# Designing a nanobody against a Lactobacillales DUF4365 protein

The target is a DUF4365 domain-containing protein from Lactobacillales.

Target sequence: MKTKLTKQLESTLYQYCLEQGAYVVEEVAMPADKGIVDTLSYQQLPDGQIEWRCYELKVTKADFHSKAKLSFIGHYNYFVLPQQLYLEVQSEIPDHIGVLIYRAFDQRALELAPQPLRTSGFLTVAKKAQRQDLQVEQTPLISHFITSLFVRSIKPSV

Starting nanobody, numbered sequentially rather than by an antibody scheme: QVQLVESGGGSVQAGGSLRLSCAASGQTSSIRIMGWFRQAPGKEREGVAALFRSNGSTYYADSVKGRFTVSLDNAKNTVYLQMNSLKPEDTALYYCAARVRDRDSRGNLIQKAYWGQGTQVTVSA

Structure prediction before any mutation:
């Protein structure tokens, strides 16, 4: 079962990706048994190239140190962390892996906002990811992505 | 809100061809991806082909590559699936799907999928 904070990070990240013009899916199995990515985005760049980004969400120190397989197969790969967790684990993050930090909106600002805020908080780039080559073949990745993009909204046949 | 209506299904002998159509109506300018899926009795629904409206990129399942072609007529908001060299294994209920970008009542971006009711394709040996 997901915690409230995990759901807040997921929702905020989803908006972050969509506002950049990306297509995005969650909990995607990677080809060649390369694990499950928490959030995978696909974006066509102005020059026609395709950019894949993988995001792994961690909300507690125990979660960050768990034995779960991390699927950093994209061109750019990020941890998405609450700000306090980042302060605790930043020295453990490999140089090529980026970090987005989640900061909740102040409760008073939420109550005083003239319109309902779209998310519970926002993301800022604490560390830019370094580009790497795609770690899986693109054709099967696209196939998995397309299936996930549609199937998640289908009810099973009875 | 988007409505999808499939047509063109039917019965054909192995080696034959069929052309499926899917007409989209409603808020069609929000459609970003159109695709074809199929489901045979007792099997899971599977993706067959997809087309990205932004640049016309197409993707196919391995089982249909070289035999099926997806295309789009933007003026009619209609996607087609040309199905050649049909095999009995292609027998299934074929669904059109559209992935749209929309906003909810709070203004949050969302991705929605819309589905047609399906059209039957039967390929006899």
């Amino acid at each position: 079962m997901k915690t409230k904070l995990t759901k807040q990070l997921e929702s905020t990240l989803y908006q972050y990706c969509l506002e950049q013009g990306a297509y995005v899916v969650e909990e995607v199995a990677m080809p060649a048994d390369k694990g499950i990515v928490d959030t995978l985005s696909y974006q066509q760049l102005p020059d026609g190239q395709i950019e894949w980004r993988c995001y792994e969400l961690k909300v507690t120190k125990a979660d960050f140190h768990s034995k779960a397989k991390l699927s950093f197969i994209g061109h750019y790969n990020y941890f998405v962390l609450p700000q306090q967790l980042y302060l605790e684990v930043q020295s453990e993050i490999p140089d090529h892996i980026g970090v987005l930090i989640y900061r909740a909106f102040d409760q008073r600002a939420l109550e005083l906002a003239p319109q309902p805020l779209r998310t519970s908080g926002f993301l800022t780039v604490a560390k830019k990811a370094q580009r790497q080559d795609l770690q899986v073949e693109q054709t099967p990745l696209i196939s998995h992505f397309i299936t996930s993009l549609f199937v998640r909204s289908i009810k099973p046949s009875v | 809100q988007v409505q999808l209506v499939e047509s063109g299904g039917g019965s054909v002998q192995a080696g034959g061809s069929l052309r499926l159509s899917c007409a989209a109506s409603g808020q069609t300018s929000s459609i970003r991806i159109m695709g074809w899926f199929r489901q045979a009795p007792g099997k899971e629904r599977e993706g067959v082909a997809a087309l990205f409206r932004s640049n016309g990129s197409t993707y196919y399942a391995d089982s249909v590559k070289g035999r099926f072609t997806v295309s789009l007529d933007n003026a009619k908001n209609t996607v087609y699936l040309q199905m050649n060299s049909l095999k009995p294994e292609d027998t299934a209920l074929y669904y059109c799907a559209a992935r749209v970008r929309d906003r909810d009542s709070r203004g949050n971006l969302i991705q929605k999928a819309y589905w047609g009711q399906g059209t039957q394709v039967t390929v006899s040996a």

All structures and binding effects described here are computed predictions, not measurements.

## CDR3 at target Phe150, Arg118 and Leu18

Design 1 makes p.Ala97Phe at the base of the binder's CDR3, where alanine rests against target Phe150. It is predicted to bind more weakly than the starting nanobody, which remains the incumbent, the best design so far. The variant cannot be placed reliably on the target, so its contacts are unknown. A second aromatic ring may simply not fit in the space that target Phe150 occupies.

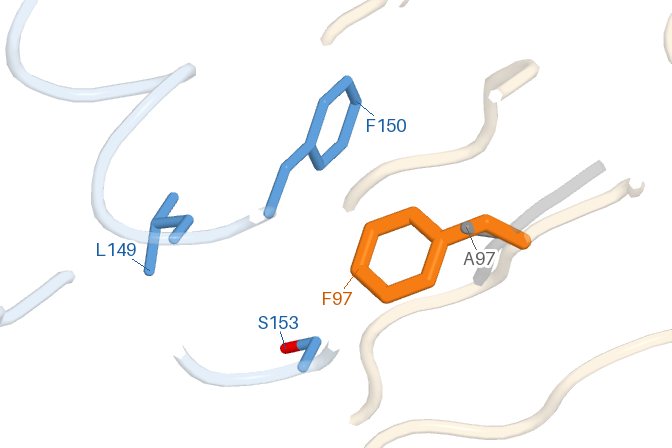
The p.Ala97Phe site near target Leu149, Phe150 and Ser153, with the old side chain in gray, the new one in orange and target residues in blue. In every panel, a dashed line is a polar contact in that particular model; the text goes by what most predictions agree on, which may be fewer bonds.

Design 2 carries p.Arg106Leu, replacing a CDR3 arginine that only grazes target Arg118. Its rank is essentially unchanged, and the mutation is not kept. Leucine lies against target Pro116 and binder Arg99 gains a hydrogen bond to target Ser153, but binder Asn108 loses its contact with target Gln15 and its bond to the Arg118 backbone. These changes may cancel out.

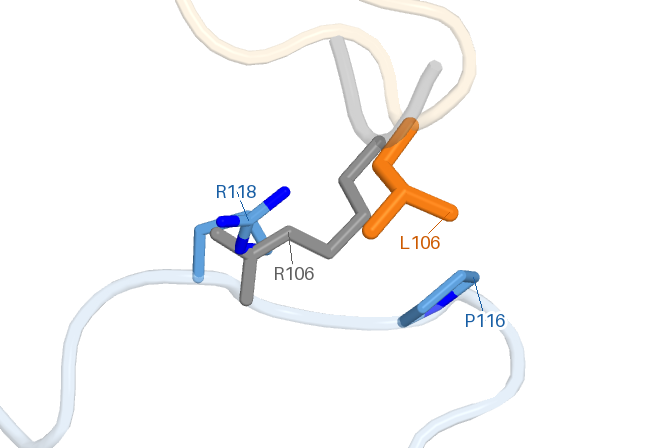
Mutation p.Arg106Leu beside target Pro116 and Arg118.

In design 3, p.Gly107Pro alters the neighboring glycine, also in marginal contact with target Arg118. The modelled interaction gets far weaker. No dependable binding pose emerges to explain why. Glycine allows backbone angles that proline's ring forbids, so the loop plausibly loses the shape it needs to follow the target surface.

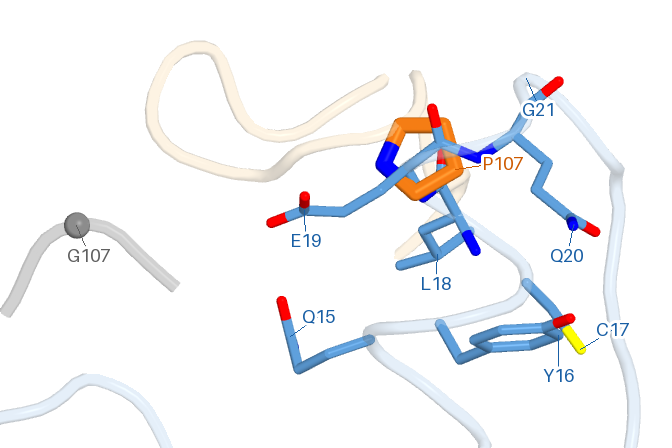
Mutation p.Gly107Pro, overlaid on the incumbent's pose, with target residues Gln15 through Gly21.

Design 4 introduces p.Leu109Asp. This CDR3 leucine sits against target Leu18 and Glu19, while its backbone hydrogen-bonds to target Gln15. The design ranks lower than the incumbent. Aspartate keeps the backbone bond and the Leu18 contact but leaves Glu19, and binder Gln111 loses side-chain hydrogen bonds to target Tyr14 and the Val24 backbone. A carboxylate is probably ill suited to a spot between a hydrophobic residue and another acid.

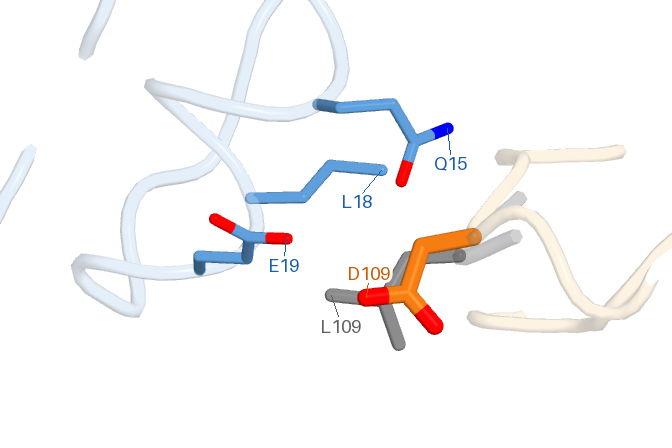
Mutation p.Leu109Asp with target Gln15, Leu18 and Glu19.

## CDR2 and CDR1 at target Ile142 and Tyr23

Design 5 applies p.Tyr59Gln to a CDR2 tyrosine that leans on target Ile142. The mutation is predicted to weaken binding. Glutamine touches both Ile142 and Ile146 on the target helix, so lost local contact is not the explanation. An aromatic ring may cover these hydrophobic side chains better than a flexible, polar amide does.

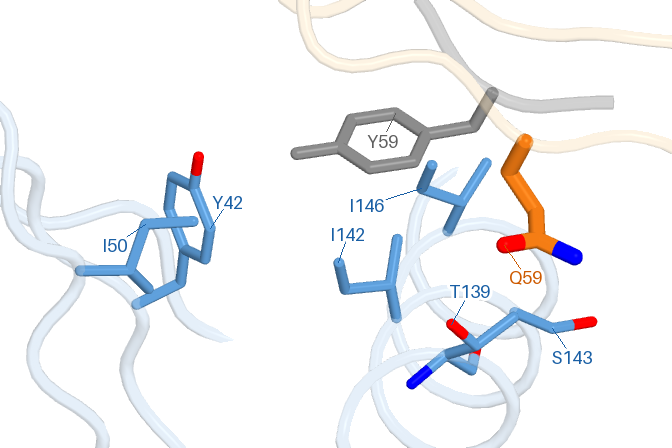
Mutation p.Tyr59Gln among target residues including Tyr42, Ile142 and Ile146.

Design 6 combines p.Tyr59Met, at the same contact with target Ile142, and p.Gly107Gln, at the fringe of target Arg118. The pair ranks lower, leaving the starting nanobody in place. Methionine reaches widely, to target Tyr42, Trp52, Ile142, Phe145 and Ile146, while glutamine hardly engages Arg118. Binder Asn108 and Leu109 lose their packing against target Gln15 and Glu19, respectively. A disturbed CDR3 could outweigh the methionine contacts, but neither mutation is tested alone.

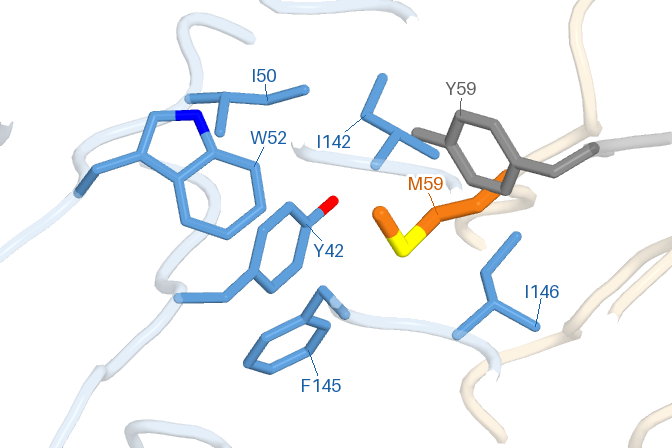
Mutation p.Tyr59Met with target Tyr42, Ile50, Trp52, Ile142, Phe145 and Ile146.

Design 7 pairs p.Arg32Gln, where a CDR1 arginine lies against target Tyr23, with p.Arg106Asn, where the arginine brushes target Arg118. Predicted binding stays about level, and neither mutation is retained. Binder Gln32 keeps the Tyr23 contact and adds a hydrogen bond to it, while Asn106 remains peripheral. Binder Asn55 loses its hydrogen bond to target Gln44, so polar contacts seem to be traded without net benefit.

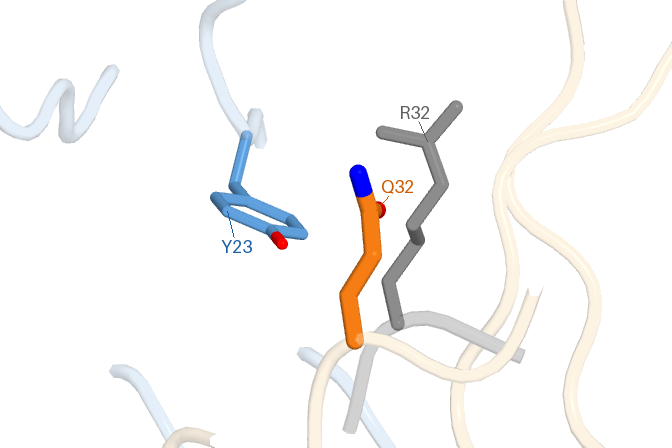
Mutation p.Arg32Gln next to target Tyr23.

## The middle of CDR3

Design 8 makes p.Asp104Asn at a CDR3 position with no consistent target contact. It is predicted to bind more tightly and becomes the incumbent. Asparagine has no steady partner on the target either. Nearby, however, binder Arg106 now hydrogen-bonds to the backbone of target Leu117, and the backbone of binder Gly107 bonds to target Arg118. The effect appears indirect: removing the negative charge may let CDR3 settle more closely along this target loop.

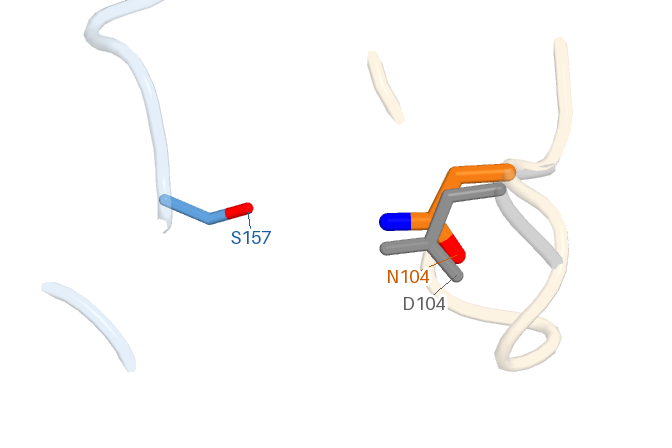
Mutation p.Asp104Asn shown with target Ser157.

## CDR2 and CDR3 at target Gln44, Ile146 and Phe150

Design 9 adds p.Asn55Asp and p.Arg99Leu to the new incumbent. In CDR2, Asn55 hydrogen-bonds to target Gln44. In CDR3, Arg99 lies across target Leu149 and Phe150 and bonds to the Leu149 backbone. The modelled interaction gets far stronger, and both mutations are carried forward.

Aspartate preserves the Gln44 bond. Leucine gives up the backbone bond but touches target Tyr23 as well as Leu149 and Phe150, and binder Phe37 picks up target Thr147. Leucine likely suits this hydrophobic cluster because it fills the space without burying a charge, although the gain cannot be assigned to either mutation alone.

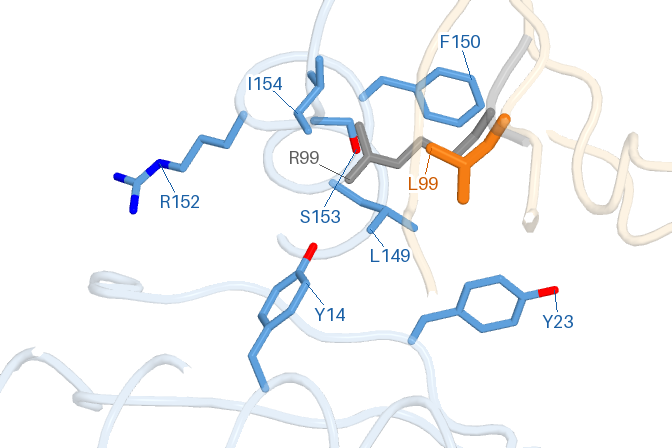
Mutation p.Arg99Leu amid target residues including Tyr14, Tyr23, Leu149 and Phe150.

Design 10 brings p.Ala50Ile and p.Ser57Thr into CDR2, where alanine contacts target Ile146 and serine just reaches target Gln44. There is no appreciable change in rank, so design 9 stays the incumbent. Each larger side chain keeps the same partner. Binder Arg101 gains a bond to the backbone of target Gly21, while binder Phe37 loses target Thr147. The added bulk apparently finds no useful new surface.

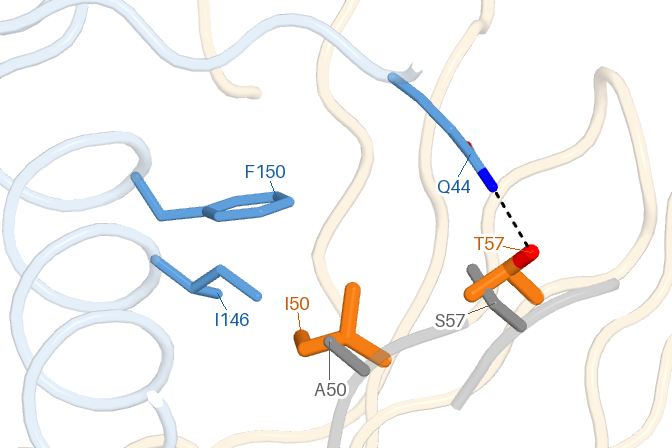
Mutations p.Ala50Ile and p.Ser57Thr with target Gln44, Ile146 and Phe150.

## CDR3 and CDR2 around target Glu19 and Tyr23

Design 11 contains p.Gly107Glu and p.Leu109Asn. In the incumbent, the glycine backbone bonds to target Arg118, and the leucine covers target Leu18 and Glu19 while its backbone bonds to Gln15. Together the mutations are predicted to weaken binding. Both backbone bonds disappear, asparagine retains only Leu18, and binder Arg103 loses a salt bridge to target Glu19. Glutamate scarcely meets Arg118 despite its opposite charge, which suggests that loop shape and hydrophobic cover matter more here than charge matching.

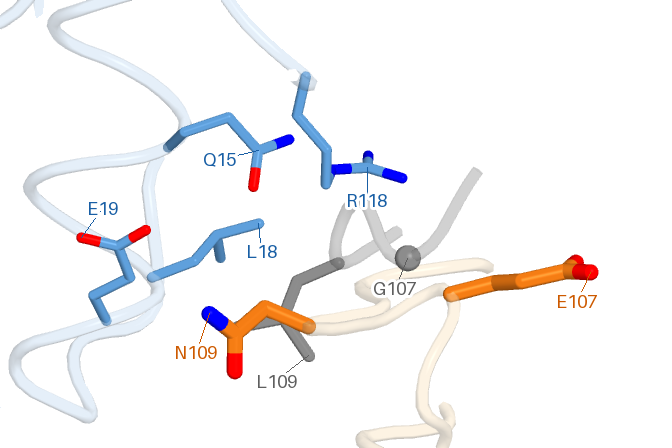
Mutations p.Leu109Asn and p.Gly107Glu facing target Gln15, Leu18, Glu19 and Arg118.

In design 12, p.Val100Ala trims a CDR3 residue that has no stable contact with the target. The modelled interaction is much the same, and valine stays. Alanine makes no steady contact either, and the rest of the interface is unchanged, consistent with a side chain that contributes little to recognition.

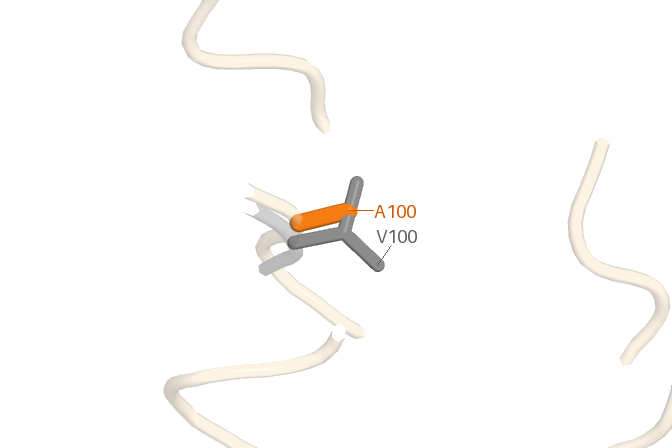
Mutation p.Val100Ala, with no target residue near enough to draw.

Design 13 joins p.Phe52Tyr with p.Arg103Glu. The CDR2 phenylalanine nestles among target Tyr23, Tyr42 and Ile146, and the CDR3 arginine pairs with target Glu19 while sitting near the like-charged Arg118. This design is predicted to bind more weakly. Tyrosine exchanges Ile146 for target Gln44, binder Ala50 also loses Ile146, and glutamate finds no lasting partner. The added hydroxyl may shift the ring off a hydrophobic contact, but the broken salt bridge could equally be responsible.

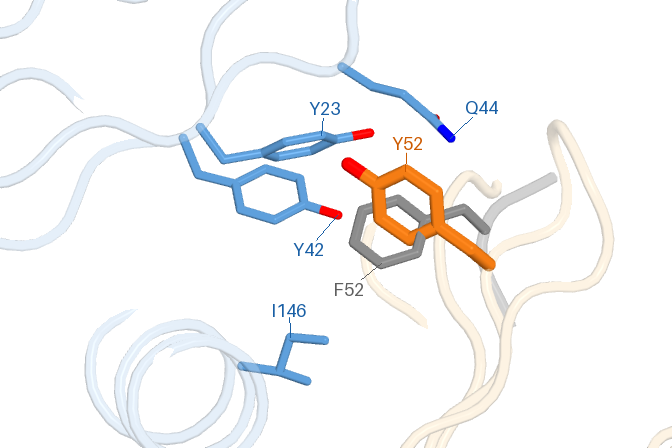
Mutation p.Phe52Tyr among target Tyr23, Tyr42, Gln44 and Ile146.

## CDR1 and the rim near target Ile154

Design 14 makes p.Met34Leu in CDR1, where methionine has no persistent target contact. It ranks about level with the incumbent and is not adopted. Leucine also stays out of the interface. This position usually faces the nanobody core, where one hydrophobic residue can probably stand in for another.

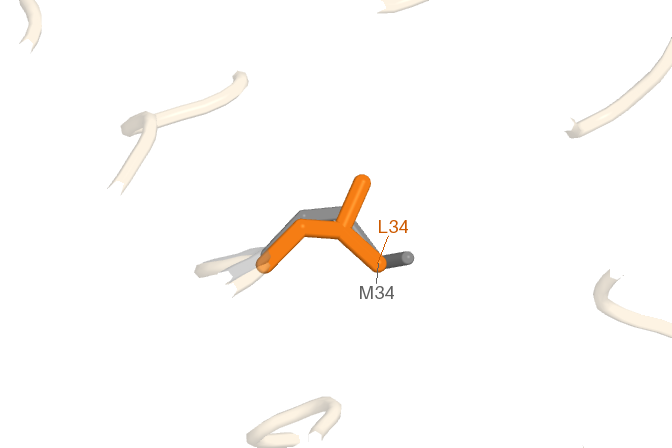
Mutation p.Met34Leu, with no target residue within drawing distance.

Design 15 carries p.Lys112Arg, changing a CDR3 lysine that skims target Ser153 and Ile154. Predicted binding hardly moves, and lysine is retained. Arginine lies against target Lys155 and Pro156, near the end of the chain. Contacts at such an edge may be too exposed or mobile to add much.

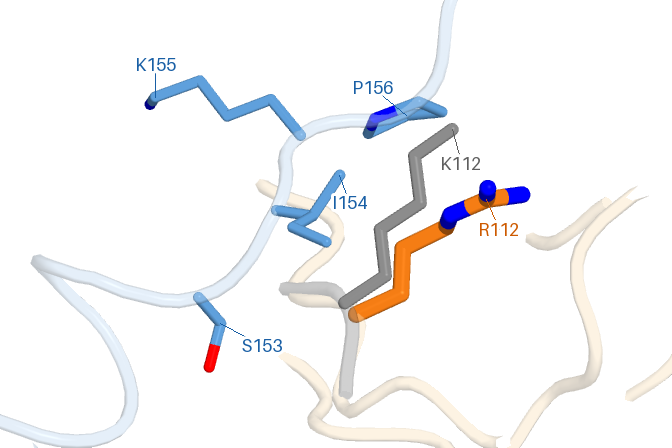
Mutation p.Lys112Arg alongside target Ser153, Ile154, Lys155 and Pro156.

## The loops around target Tyr23 and Gln44

Design 16 combines p.Ile33Pro and p.Asp55Leu. The CDR1 isoleucine spans target Tyr23 and Phe150, and the CDR2 aspartate hydrogen-bonds to target Gln44. The design ranks far lower than the incumbent. Proline still touches both rings, and leucine replaces the hydrogen bond with packing against target Tyr42, Gln44 and Ile50. Farther away, binder Phe37, Arg106 and Ala113 lose contacts with target Thr147, Leu117 and Phe150, respectively. Proline may distort the binder's backbone, or position 55 may need a polar group; the two effects cannot be separated.

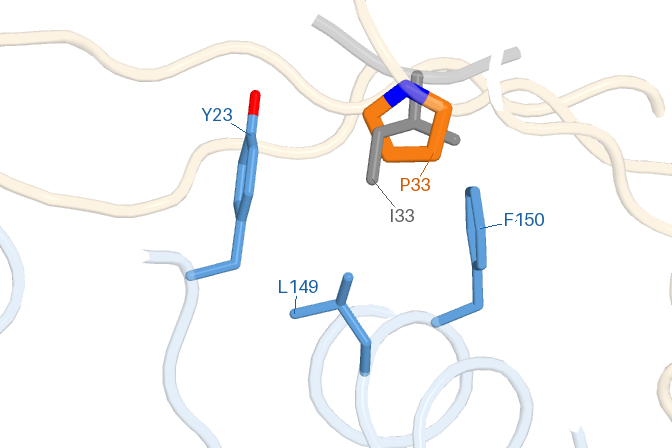
Mutation p.Ile33Pro with target Tyr23, Leu149 and Phe150.

Design 17 introduces p.Arg101Ile in CDR3, where arginine rests on target Tyr23 and hydrogen-bonds to the backbone of target Ala22. The mutation is predicted to strengthen binding and is kept. Isoleucine holds the Tyr23 contact without that bond, and new hydrogen bonds run from the backbones of binder Gly47 and Gln111 to target Thr147 and Tyr14, respectively. A compact hydrophobic side chain probably fits the ring at less cost than a long, charged one, and may let the nanobody sit better overall.

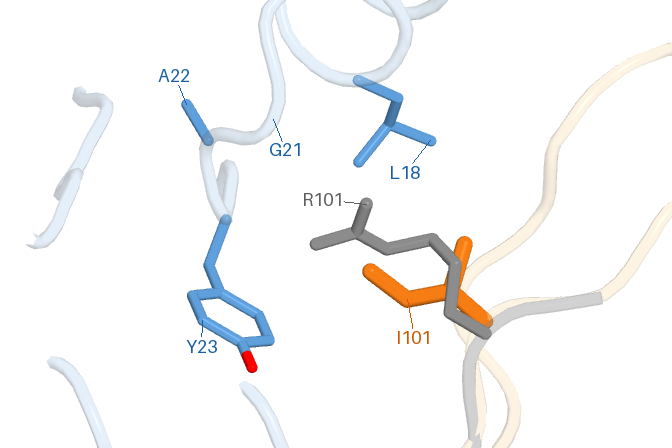
Mutation p.Arg101Ile beside target Leu18, Gly21, Ala22 and Tyr23.

## The interface as a whole

Design 17 is the best overall and ranks far higher than the starting nanobody. It carries p.Asn55Asp, p.Arg99Leu, p.Arg101Ile and p.Asp104Asn.

Final sequence: QVQLVESGGGSVQAGGSLRLSCAASGQTSSIRIMGWFRQAPGKEREGVAALFRSDGSTYYADSVKGRFTVSLDNAKNTVYLQMNSLKPEDTALYYCAALVIDRNSRGNLIQKAYWGQGTQVTVSA

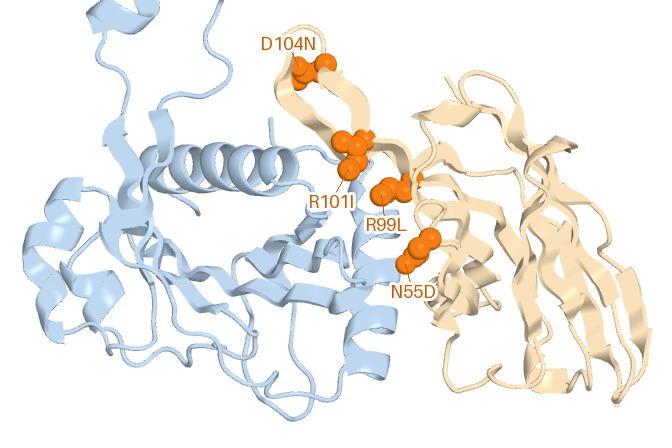
The final complex, with the target in pale blue, the binder in pale orange and side chains that differ from the start as orange spheres.

The predictions favor close hydrophobic cover of target Tyr23, Ile146, Leu149 and Phe150. On the binder, aliphatic Ile33, Leu99 and Ile101 provide it together with aromatic Phe37, Phe52 and Trp115, with a small residue at 97. Binder Tyr59 extends the cover to target Ile142 and hydrogen-bonds to target Tyr42. Near target Gln44, the favored designs keep small polar residues; in the final complex, binder Ser54 and Ser57 supply the hydrogen bonds there, rather than Asp55.

Along CDR3, the predictions favor neutral asparagine over aspartate at 104, glycine at 107 beside target Arg118, and leucine at 109 against target Leu18. Binder Arg103, Asn108 and Gln111 add polar links to target Glu19, Arg118 and Tyr14, respectively. The substitutions tried at binder positions 32, 34, 50, 57, 100, 106 and 112 make little difference.

The changes to avoid, by these predictions, are a bulky ring at binder position 97, glutamine at 59, aspartate at 109 and especially proline at 107. Proline at 33 with leucine at 55, and tyrosine at 52 with glutamate at 103, are also disfavored, though they are tested only as pairs.